# Exploring a minibinder's interface with a helix-turn-helix regulator

A lone tryptophan sat in a loop of the binding site, on a surface rich in arginines and histidines. It belonged to the target, a helix-turn-helix transcriptional regulator from Alphaproteobacteria, possibly represented here by a single domain.

Target sequence: MDKNVAIGLYGIPADALHLVMTRSTIRMHHDVNWRVEKSVDQHDLVVCLTGRGEYVLNGQRVSLSPGEGMLIPAGSHFRGWRATGGLYTGIAQHFRLDLFNEVDLLSQMELHITARFRRWEMMEPVVQYYRSIAPQTTTNLIQQHMFMFILLEFLDAAFVRWREQALINTAGSDALSLHIMLMAADISRDPMNEQVVEQSLERRPYNPDYLTRAFRDKIGHTPRRFRELKRMEYAMSLLATGHSVKQTAARTGYADPLYFSRQFRKLSGTSPSAYRLSRRHIVEGEANADHPDHTRGTYTSKITEEAR

Starting minibinder, 76 residues: MLKLKDFDYRFEYKGEKYLVLIKDNSLKVYNGDTKDIIYSSEFDSKEATEETVKEQVVNFLSHDGVKPEDIELEKV

A model of the two together, with the target as the first chain:
């Protein structure tokens, strides 16, 4: 049985989260006896690259070693010092992460205080680069996008559960926002399930009509339309990997190929067949670079739009 | 042993005294009374100006309302 992370961040719209960074990135460099005691108004993510830091965070002793991150929540009190006679380096970044511009998302989570990045071999170069390009003034667009990536990788490793009060206290707008996010995640995780919208509504402690309207207000689409958009994203993937338009329509649950084609064109700007043909040239062009076989298609003149 | 004249800047904030030393591509903030190093970052000393130093100092102060212009640096 596969284990899935239950935090719900994988399937929500990217614009549902707002990262706010009001301080420059701290390029930690503790080559002598460093010690601090303070209270913080903002969340602070510390990532260790070399050495070791020692902390007392809200009365709890914590060590931070290379490949680990530590979240210091807003409102915390801590002491910190360099543990051993090695250079203690890394990053520290003050931030706030808001869901729908309304809710401090991290305050709704139970997190391990520290966590090891699951893919540190990949993450270490990213954190090194993030540190190396950090301006000595306020943050910039690159810092913001790179930090969002680092932060989400930390949260994936550190997440324990949603706080019980965050899910049960339906009187506050924080709970509504969290349930809307979780509903988007439910739909994104299994958009092919014909009952995912009804099942997700049933799971939430709100009137279904009210929650549907609130979902539309926050997400920009009704739950059913959002599910349709997620099915179309899957359709694009099937076409790019060589499935026929007919197979794709059937596999994404569209009984009417004309309706499928209209919705697909509305999302992507091209017909499913034109999209498939365009992506076939890209796939064949890359493969044919290593296989000079004369069976190459005539599609190598198409513009490649590889990004990422 | 470090003397006051060895530091680059000093400032006060909320009744506490602080000293700033920029050396060896590092910026350090010392508590003016205990001389503990309370902040230490990699910092390009060729880019040291009153403004860039103030930007570093506010990272230590942790309040999101504090701006570099709220800090009165004095050269030592």
């Amino acid at each position: 049985m596969d284990k899935n992370v239950a935090i719900g961040l994988y399937g929500i719209p990217a614009d549902a989260l707002h990262l706010v960074m009001t301080r420059s990135t701290i390029r930690m460099h503790h080559d002598v006896n460093w010690r601090v005691e303070k209270s913080v108004d903002q969340h602070d993510l510390v990532v260790c690259l070399t050495g070791r830091g020692e902390y007392v965070l809200n009365g709890q002793r914590v060590s931070l070693s290379p490949g680990e991150g530590m979240l210091i929540p807003a409102g915390s009190h801590f002491r910190g010092w360099r543990a051993t006679g090695g250079l203690y380096t890394g990053i520290a970044q003050h931030f706030r992460l808001d869901l729908f511009n309304e809710v401090d998302l991290l305050s709704q989570m139970e997190l391990h205080i520290t966590a090891r990045f699951r893919r540190w071999e990949m993450m270490e170069p990213v954190v090194q680069y993030y540190r190396s390009i950090a301006p000595q003034t306020t943050t910039n667009l690159i810092q913001q996008h790179m930090f969002m990536f680092i932060l989400l990788e930390f949260l994936d490793a550190a997440f324990v559960r949603w706080r019980e009060q965050a899910l049960i206290n339906t009187a506050g707008s924080d709970a509504l926002s969290l349930h809307i996010m979780l509903m988007a995640a439910d739909i994104s995780r299994d958009p092919m399930n014909e009952q995912v919208v009804e099942q997700s509504l049933e799971r939430r402690p709100y009137n279904p009509d009210y929650l549907t309207r609130a979902f539309r207000d926050k997400i920009g689409h009704t739950p059913r339309r959002f599910r349709e958009l997620k099915r179309m994203e899957y359709a694009m993937s099937l076409l790019a990997t060589g499935h026929s338009v007919k197979q794709t329509a059937a596999r994404t649950g569209y009984a009417d190929p004309l309706y499928f084609s209209r919705q697909f064109r509305k999302l992507s700007g091209t017909s499913p067949s034109a999209y498939r043909l365009s992506r076939r040239h890209i796939v064949e062009g890359e493969a044919n670079a290593d296989h000079p076989d004369h069976t190459r298609g005539t599609y190598t003149s198409k513009i490649t739009e590889e990004a990422r | 042993m470090l003397k006051l004249k060895d530091f680059d800047y000093r400032f006060e904030y909320k009744g506490e005294k602080y000293l700033v030393l920029i050396k060896d591509n590092s910026l350090k903030v010392y508590n003016g009374d205990t001389k503990d190093i309370i902040y230490s970052s990699e910092f390009d000393s060729k880019e040291a100006t009153e403004e860039t130093v103030k930007e570093q100092v506010v990272n230590f102060l942790s309040h999101d309302g504090v701006k570099p212009e709220d800090i009165e640096l004095e050269k030592v």

Every structure and every gain, loss or tie described here was computed rather than measured.

The binder's fourth strand paired its backbone with target R27, H29 and R35. Its helix reached target S24, I26, Q136 and T137, and the following loop lay near target R23 and D41. Each mutant was built on the template, meaning the best design so far.

## The fourth strand, the helix and their loops

With D to L at position 44 and H to Q at position 63, the binder was expected to bind less tightly. L44 kept the backbone hydrogen bond to target Q136, while position 63 traded a backbone bond to target R23 for a bond to the backbone of target S39. Binder V58 also let go of R23, although D64 gained a salt bridge to it. These mixed changes singled out neither mutation.

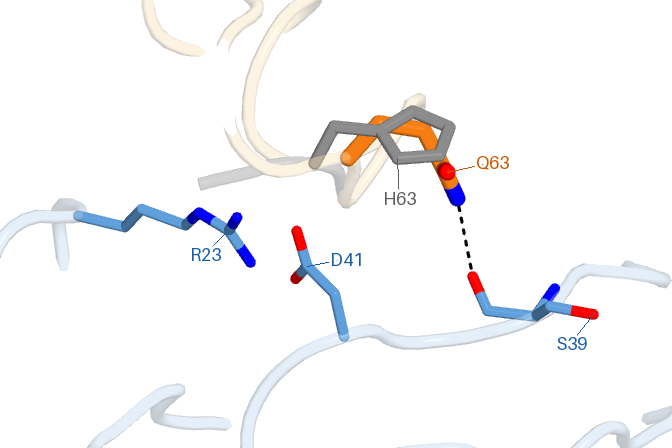
H to Q at binder position 63 near target R23, S39 and D41, with the old side chain gray, the new one orange and target residues blue. These views use one predicted model apiece and draw its polar contacts as dashes; the description keeps to bonds found in a majority of the models.

Basically, D to T at position 36 and I to H at position 37 pushed predicted binding sharply downward. In the template, D36 rested against target R35, and I37 against target V32 and the tryptophan, W34. The mutant could not be placed reliably. A polar histidine may have suited that hydrophobic patch poorly, though its effect was not isolated.

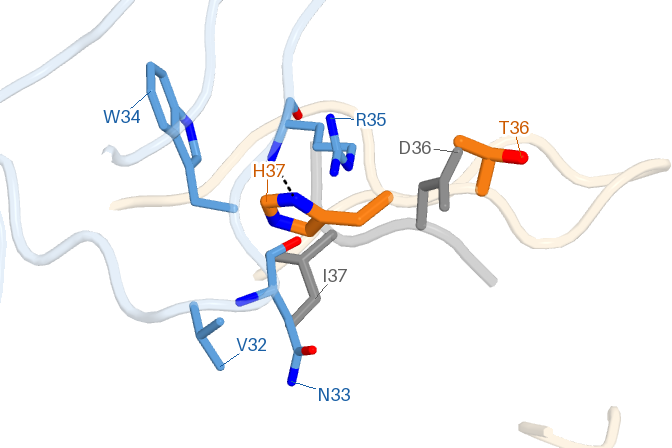
I to H at position 37 and D to T at position 36, beside target V32, N33, W34 and R35.

Given D to E at position 36, F to D at position 60 and V to T at position 66, the binder was predicted to engage the target far less readily. No dependable arrangement emerged. D36 had touched target R35, the V66 backbone had bonded to target R23, and F60 had covered target V36. Replacing that ring with a charge was one plausible cost.

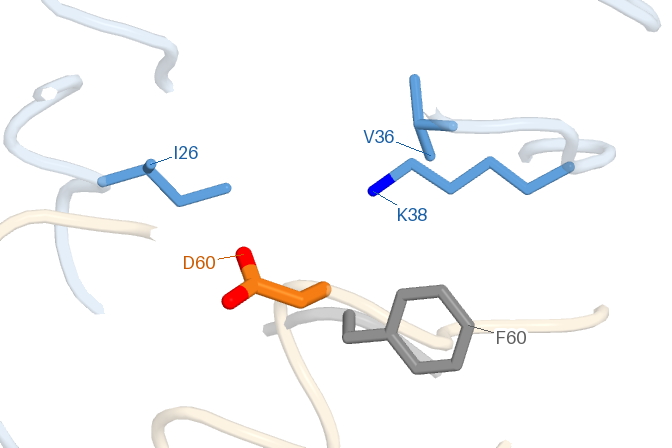
F to D at position 60, with target I26, V36 and K38.

With E to K at position 47 and V to A at position 58, weaker binding was expected. Position 47 only grazed target Q136 in either form, while A58 lost the backbone bond to target R23. Despite new contacts elsewhere, binder I38 and S40 lost backbone bonds to target W34 and H29, suggesting a shift in how the strand sat.

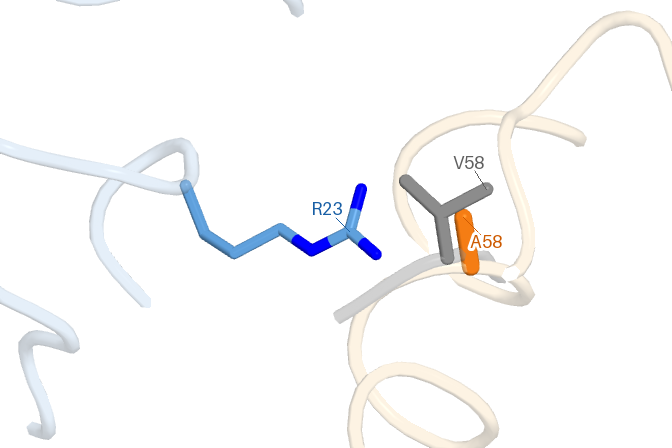
V to A at position 58, beside target R23.

Changing F to I at position 43 and D to Y at position 44 drove computed binding far downward. Both original residues had met target Q136, F43 through packing and D44 through its backbone. The mutations may have reshaped this loop, but the modelled complex was too uncertain to tell.

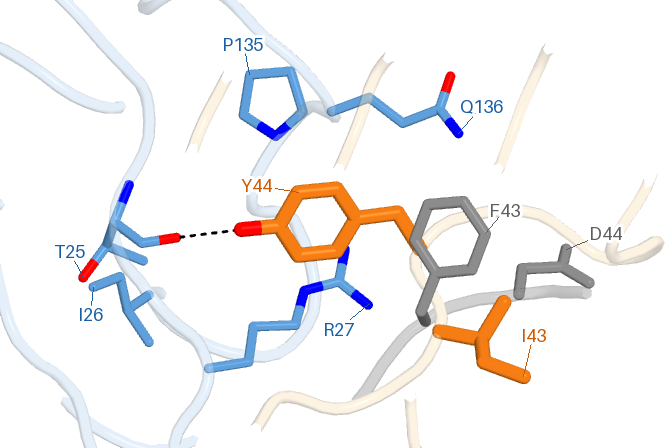
D to Y at position 44 and F to I at position 43, near target R27, P135 and Q136.

## Opposite target R27 and H29

Carrying E to Q at position 42 and H to K at position 63, the binder was predicted to bind much less readily. It found no convincing placement. E42 had formed salt bridges with target R27 and R131, and the H63 backbone had bonded to target R23. Removing an acid and adding a base probably suited these arginines poorly.

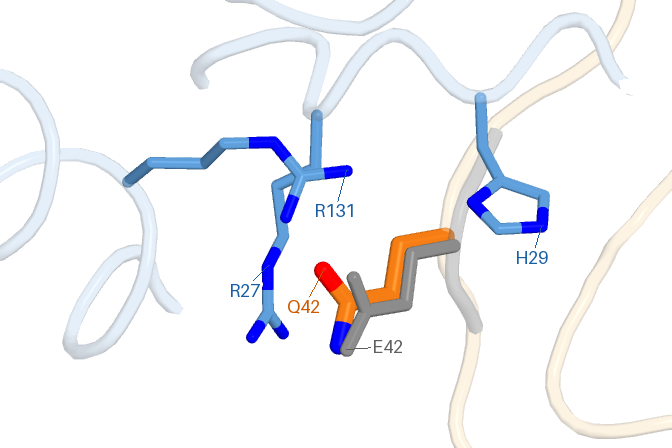
E to Q at position 42, laid onto the template's pose, with target R27, H29 and R131.

With S to A at position 40, D to H at position 44 and E to L at position 55, the binder was expected to hold far less tightly. The original residues had met target H29 and H30, Q136, and T137, respectively. Alanine lacked the hydroxyl that had bonded to the H29 backbone, a possible cost, but three mutations and an unreliable structure left the cause open.

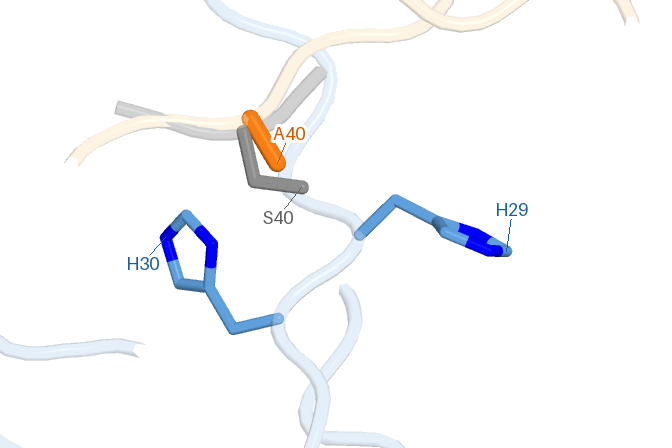
S to A at position 40, with target H29 and H30.

Together, S to L at position 26 and E to R at position 42 sent predicted binding steeply downward. S26 had only brushed target H29, whereas E42 had paired with target R27 and R131. The new contacts could not be established, but repulsion between arginines was a likely explanation.

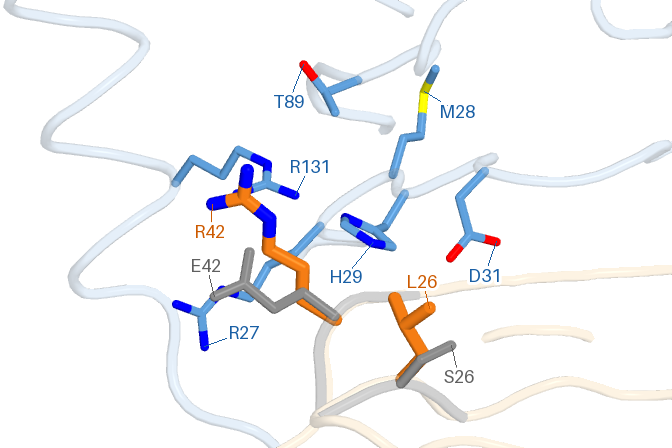
E to R at position 42 and S to L at position 26, laid onto the template's pose near target R27, H29 and R131.

Given S to L at position 26, I to V at position 37 and H to D at position 63, the binder was predicted to bind more readily. From the third strand, L26 now pressed against target H29. V37 gave up packing with target V32 and W34 but added backbone pairing with target N33. These gains may have outweighed placing D63 near the like charge of target D41. All three mutations entered the template.

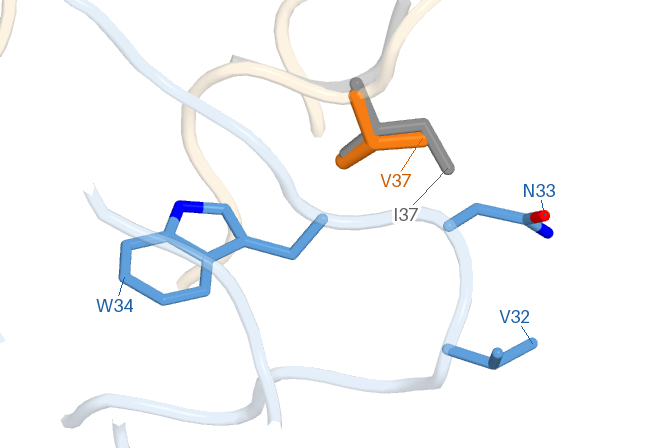
I to V at position 37, with target V32, N33 and W34.

## The loop beside target R23 and the patch around Q136

With L to I at position 26 and S to D at position 62, the binder was expected to bind more tightly. Binder I26 stayed against target H29. Position 62 exchanged a hydrogen bond to target K38 for a salt bridge with target R23 and hydrogen bonds to target H94 and the D41 backbone. That network seemed the likelier contributor, although neither mutation was tested alone. Both were carried forward.

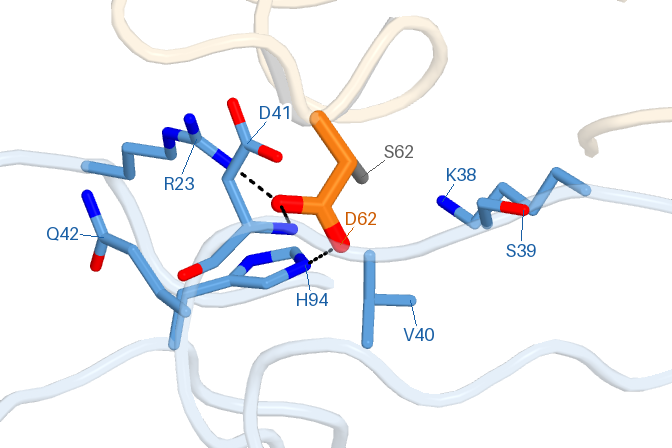
S to D at position 62, with target R23, K38, V40, D41 and H94.

Basically, F to H at position 43 and Q to T at position 56 pushed modelled binding far downward. H43 still lay against target Q136, but T56 lost the bond to that residue's backbone, perhaps because threonine was too short. Binder S41 also lost its bond to the backbone of target R27.

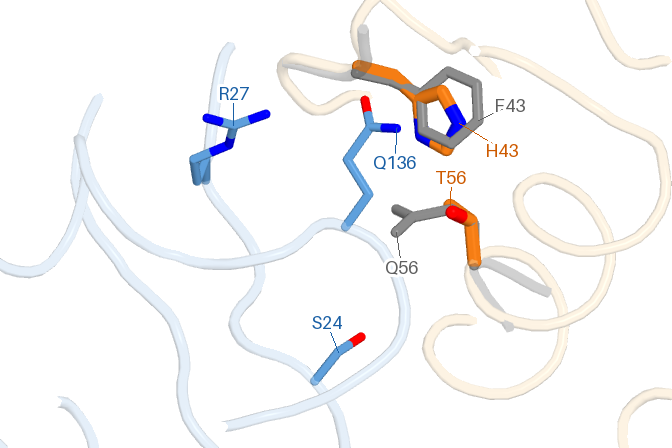
F to H at position 43 and Q to T at position 56, with target S24, R27 and Q136.

## The fourth strand and the helix facing target T137

Carrying E to D at position 42 and E to R at position 55, the binder was predicted to bind less readily. D42 kept the salt bridge to target R131 and formed a hydrogen bond with target H29, but no longer packed against either. R55 still touched target T137. The shorter acid may have fitted less snugly, or the added positive charge may have been unwelcome on this basic surface.

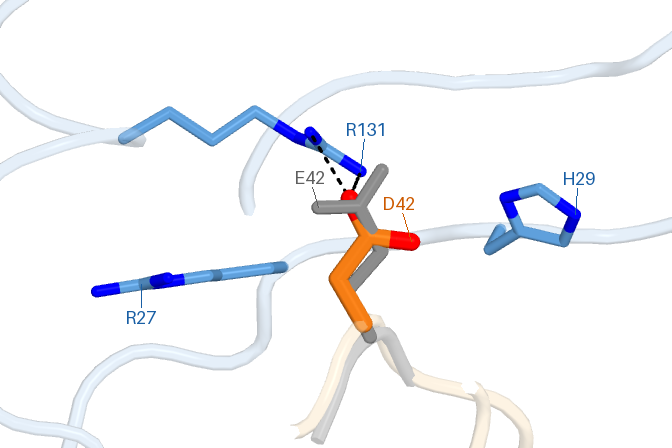
E to D at position 42, with target R27, H29 and R131.

With S to F at position 41 and E to N at position 42, much weaker binding was expected. The mutant's position on the target was unresolved. Phenylalanine could not reproduce serine's bond to the backbone of target R27, nor asparagine the salt bridge to target R131, so either loss could have mattered.

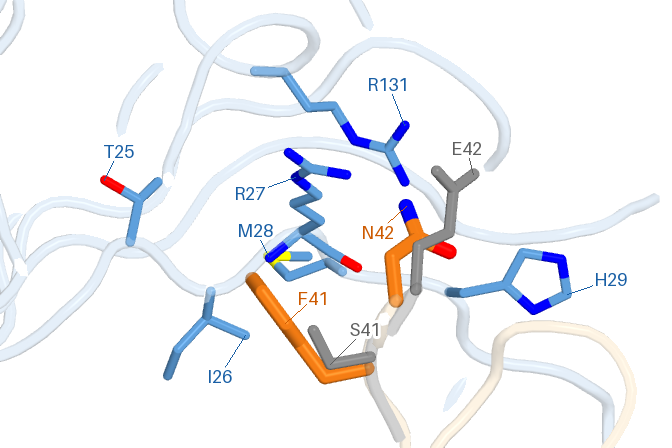
E to N at position 42 and S to F at position 41, laid onto the template's pose near target R27, H29 and R131.

Changing I to N at position 38 and E to I at position 55 moved predicted binding upward. I38 had leaned on target V36, whereas N38 formed a hydrogen bond with the backbone of target R35. I55 stayed against target T137, perhaps suiting its methyl group. Binder D62 also gained packing with target R23 and H94, while losing its hydrogen bond to the latter. Both mutations joined the template, their separate effects unknown.

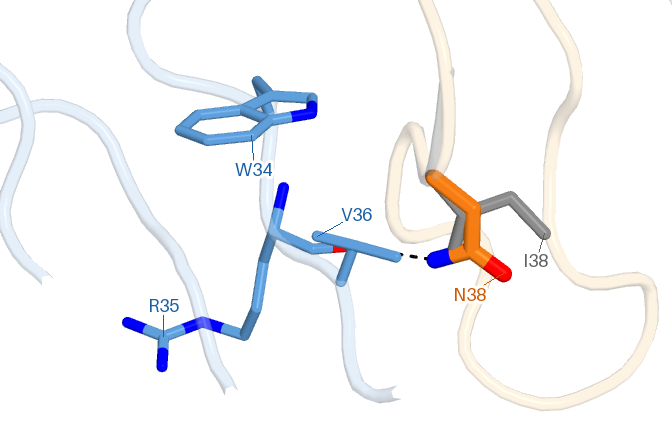
I to N at position 38, with target W34, R35 and V36.

Given I to F at position 55 and V to A at position 58, the binder was predicted to bind about as before. F55 reached target T138 as well as T137, and position 58 remained marginal to target R23. Binder T52 lost contact with target T137, and Q56 lost its bond to target Q136, possibly offsetting the ring's wider reach. The template stayed unchanged.

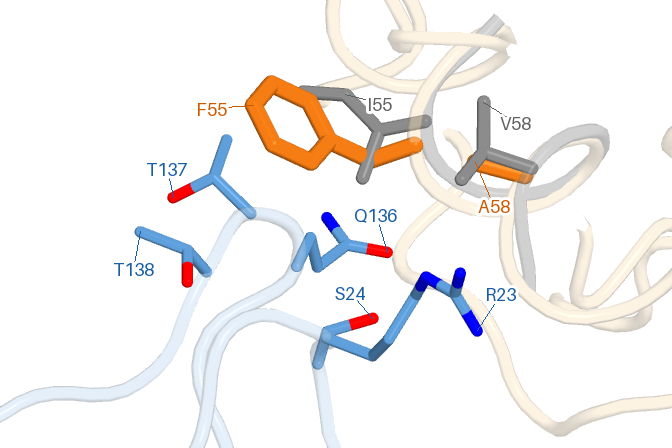
I to F at position 55 and V to A at position 58, near target R23, T137 and T138.

## The whole interface

The best design combined S to I at position 26, I to V at position 37, I to N at position 38, E to I at position 55, S to D at position 62 and H to D at position 63. Its interface was modelled with confidence, and its predicted binding far exceeded that of the starting design.

Final sequence: MLKLKDFDYRFEYKGEKYLVLIKDNILKVYNGDTKDVNYSSEFDSKEATEETVKIQVVNFLDDDGVKPEDIELEKV

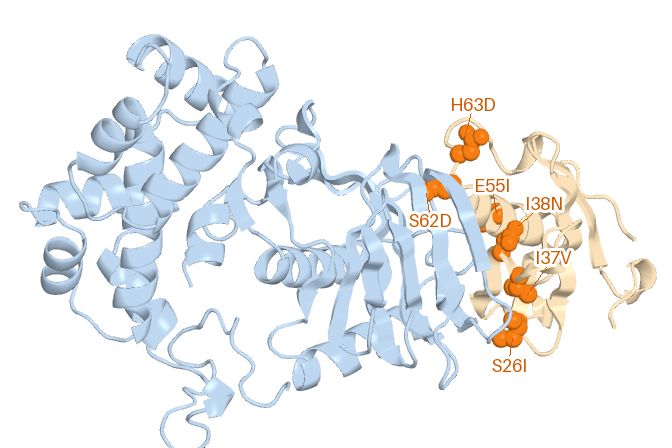
The final complex, with the target pale blue, the binder pale orange and side chains that differ from the start as orange spheres.

The predictions favored a binder strand whose backbone paired with target R27, H29, N33 and R35, carrying valine at position 37 and small hydrogen-bonding side chains at 38, 40 and 41. They favored acids facing the target's arginines: glutamate at 42 for R131 and aspartate at 62 for R23. Around these, they favored an aliphatic residue at 26 against target H29, a hydrophobic one at 55 against target T137, and binder F43 and Q56 at target Q136.

Because mutations always came in groups, the warnings were tentative. Every mutant that replaced binder E42 or D44 fared worse, even when position 42 stayed acidic. The predictions also argued against histidine at 37, alanine at 40, a bulky ring at 41, a shortened side chain at 56 and an acid in place of binder F60.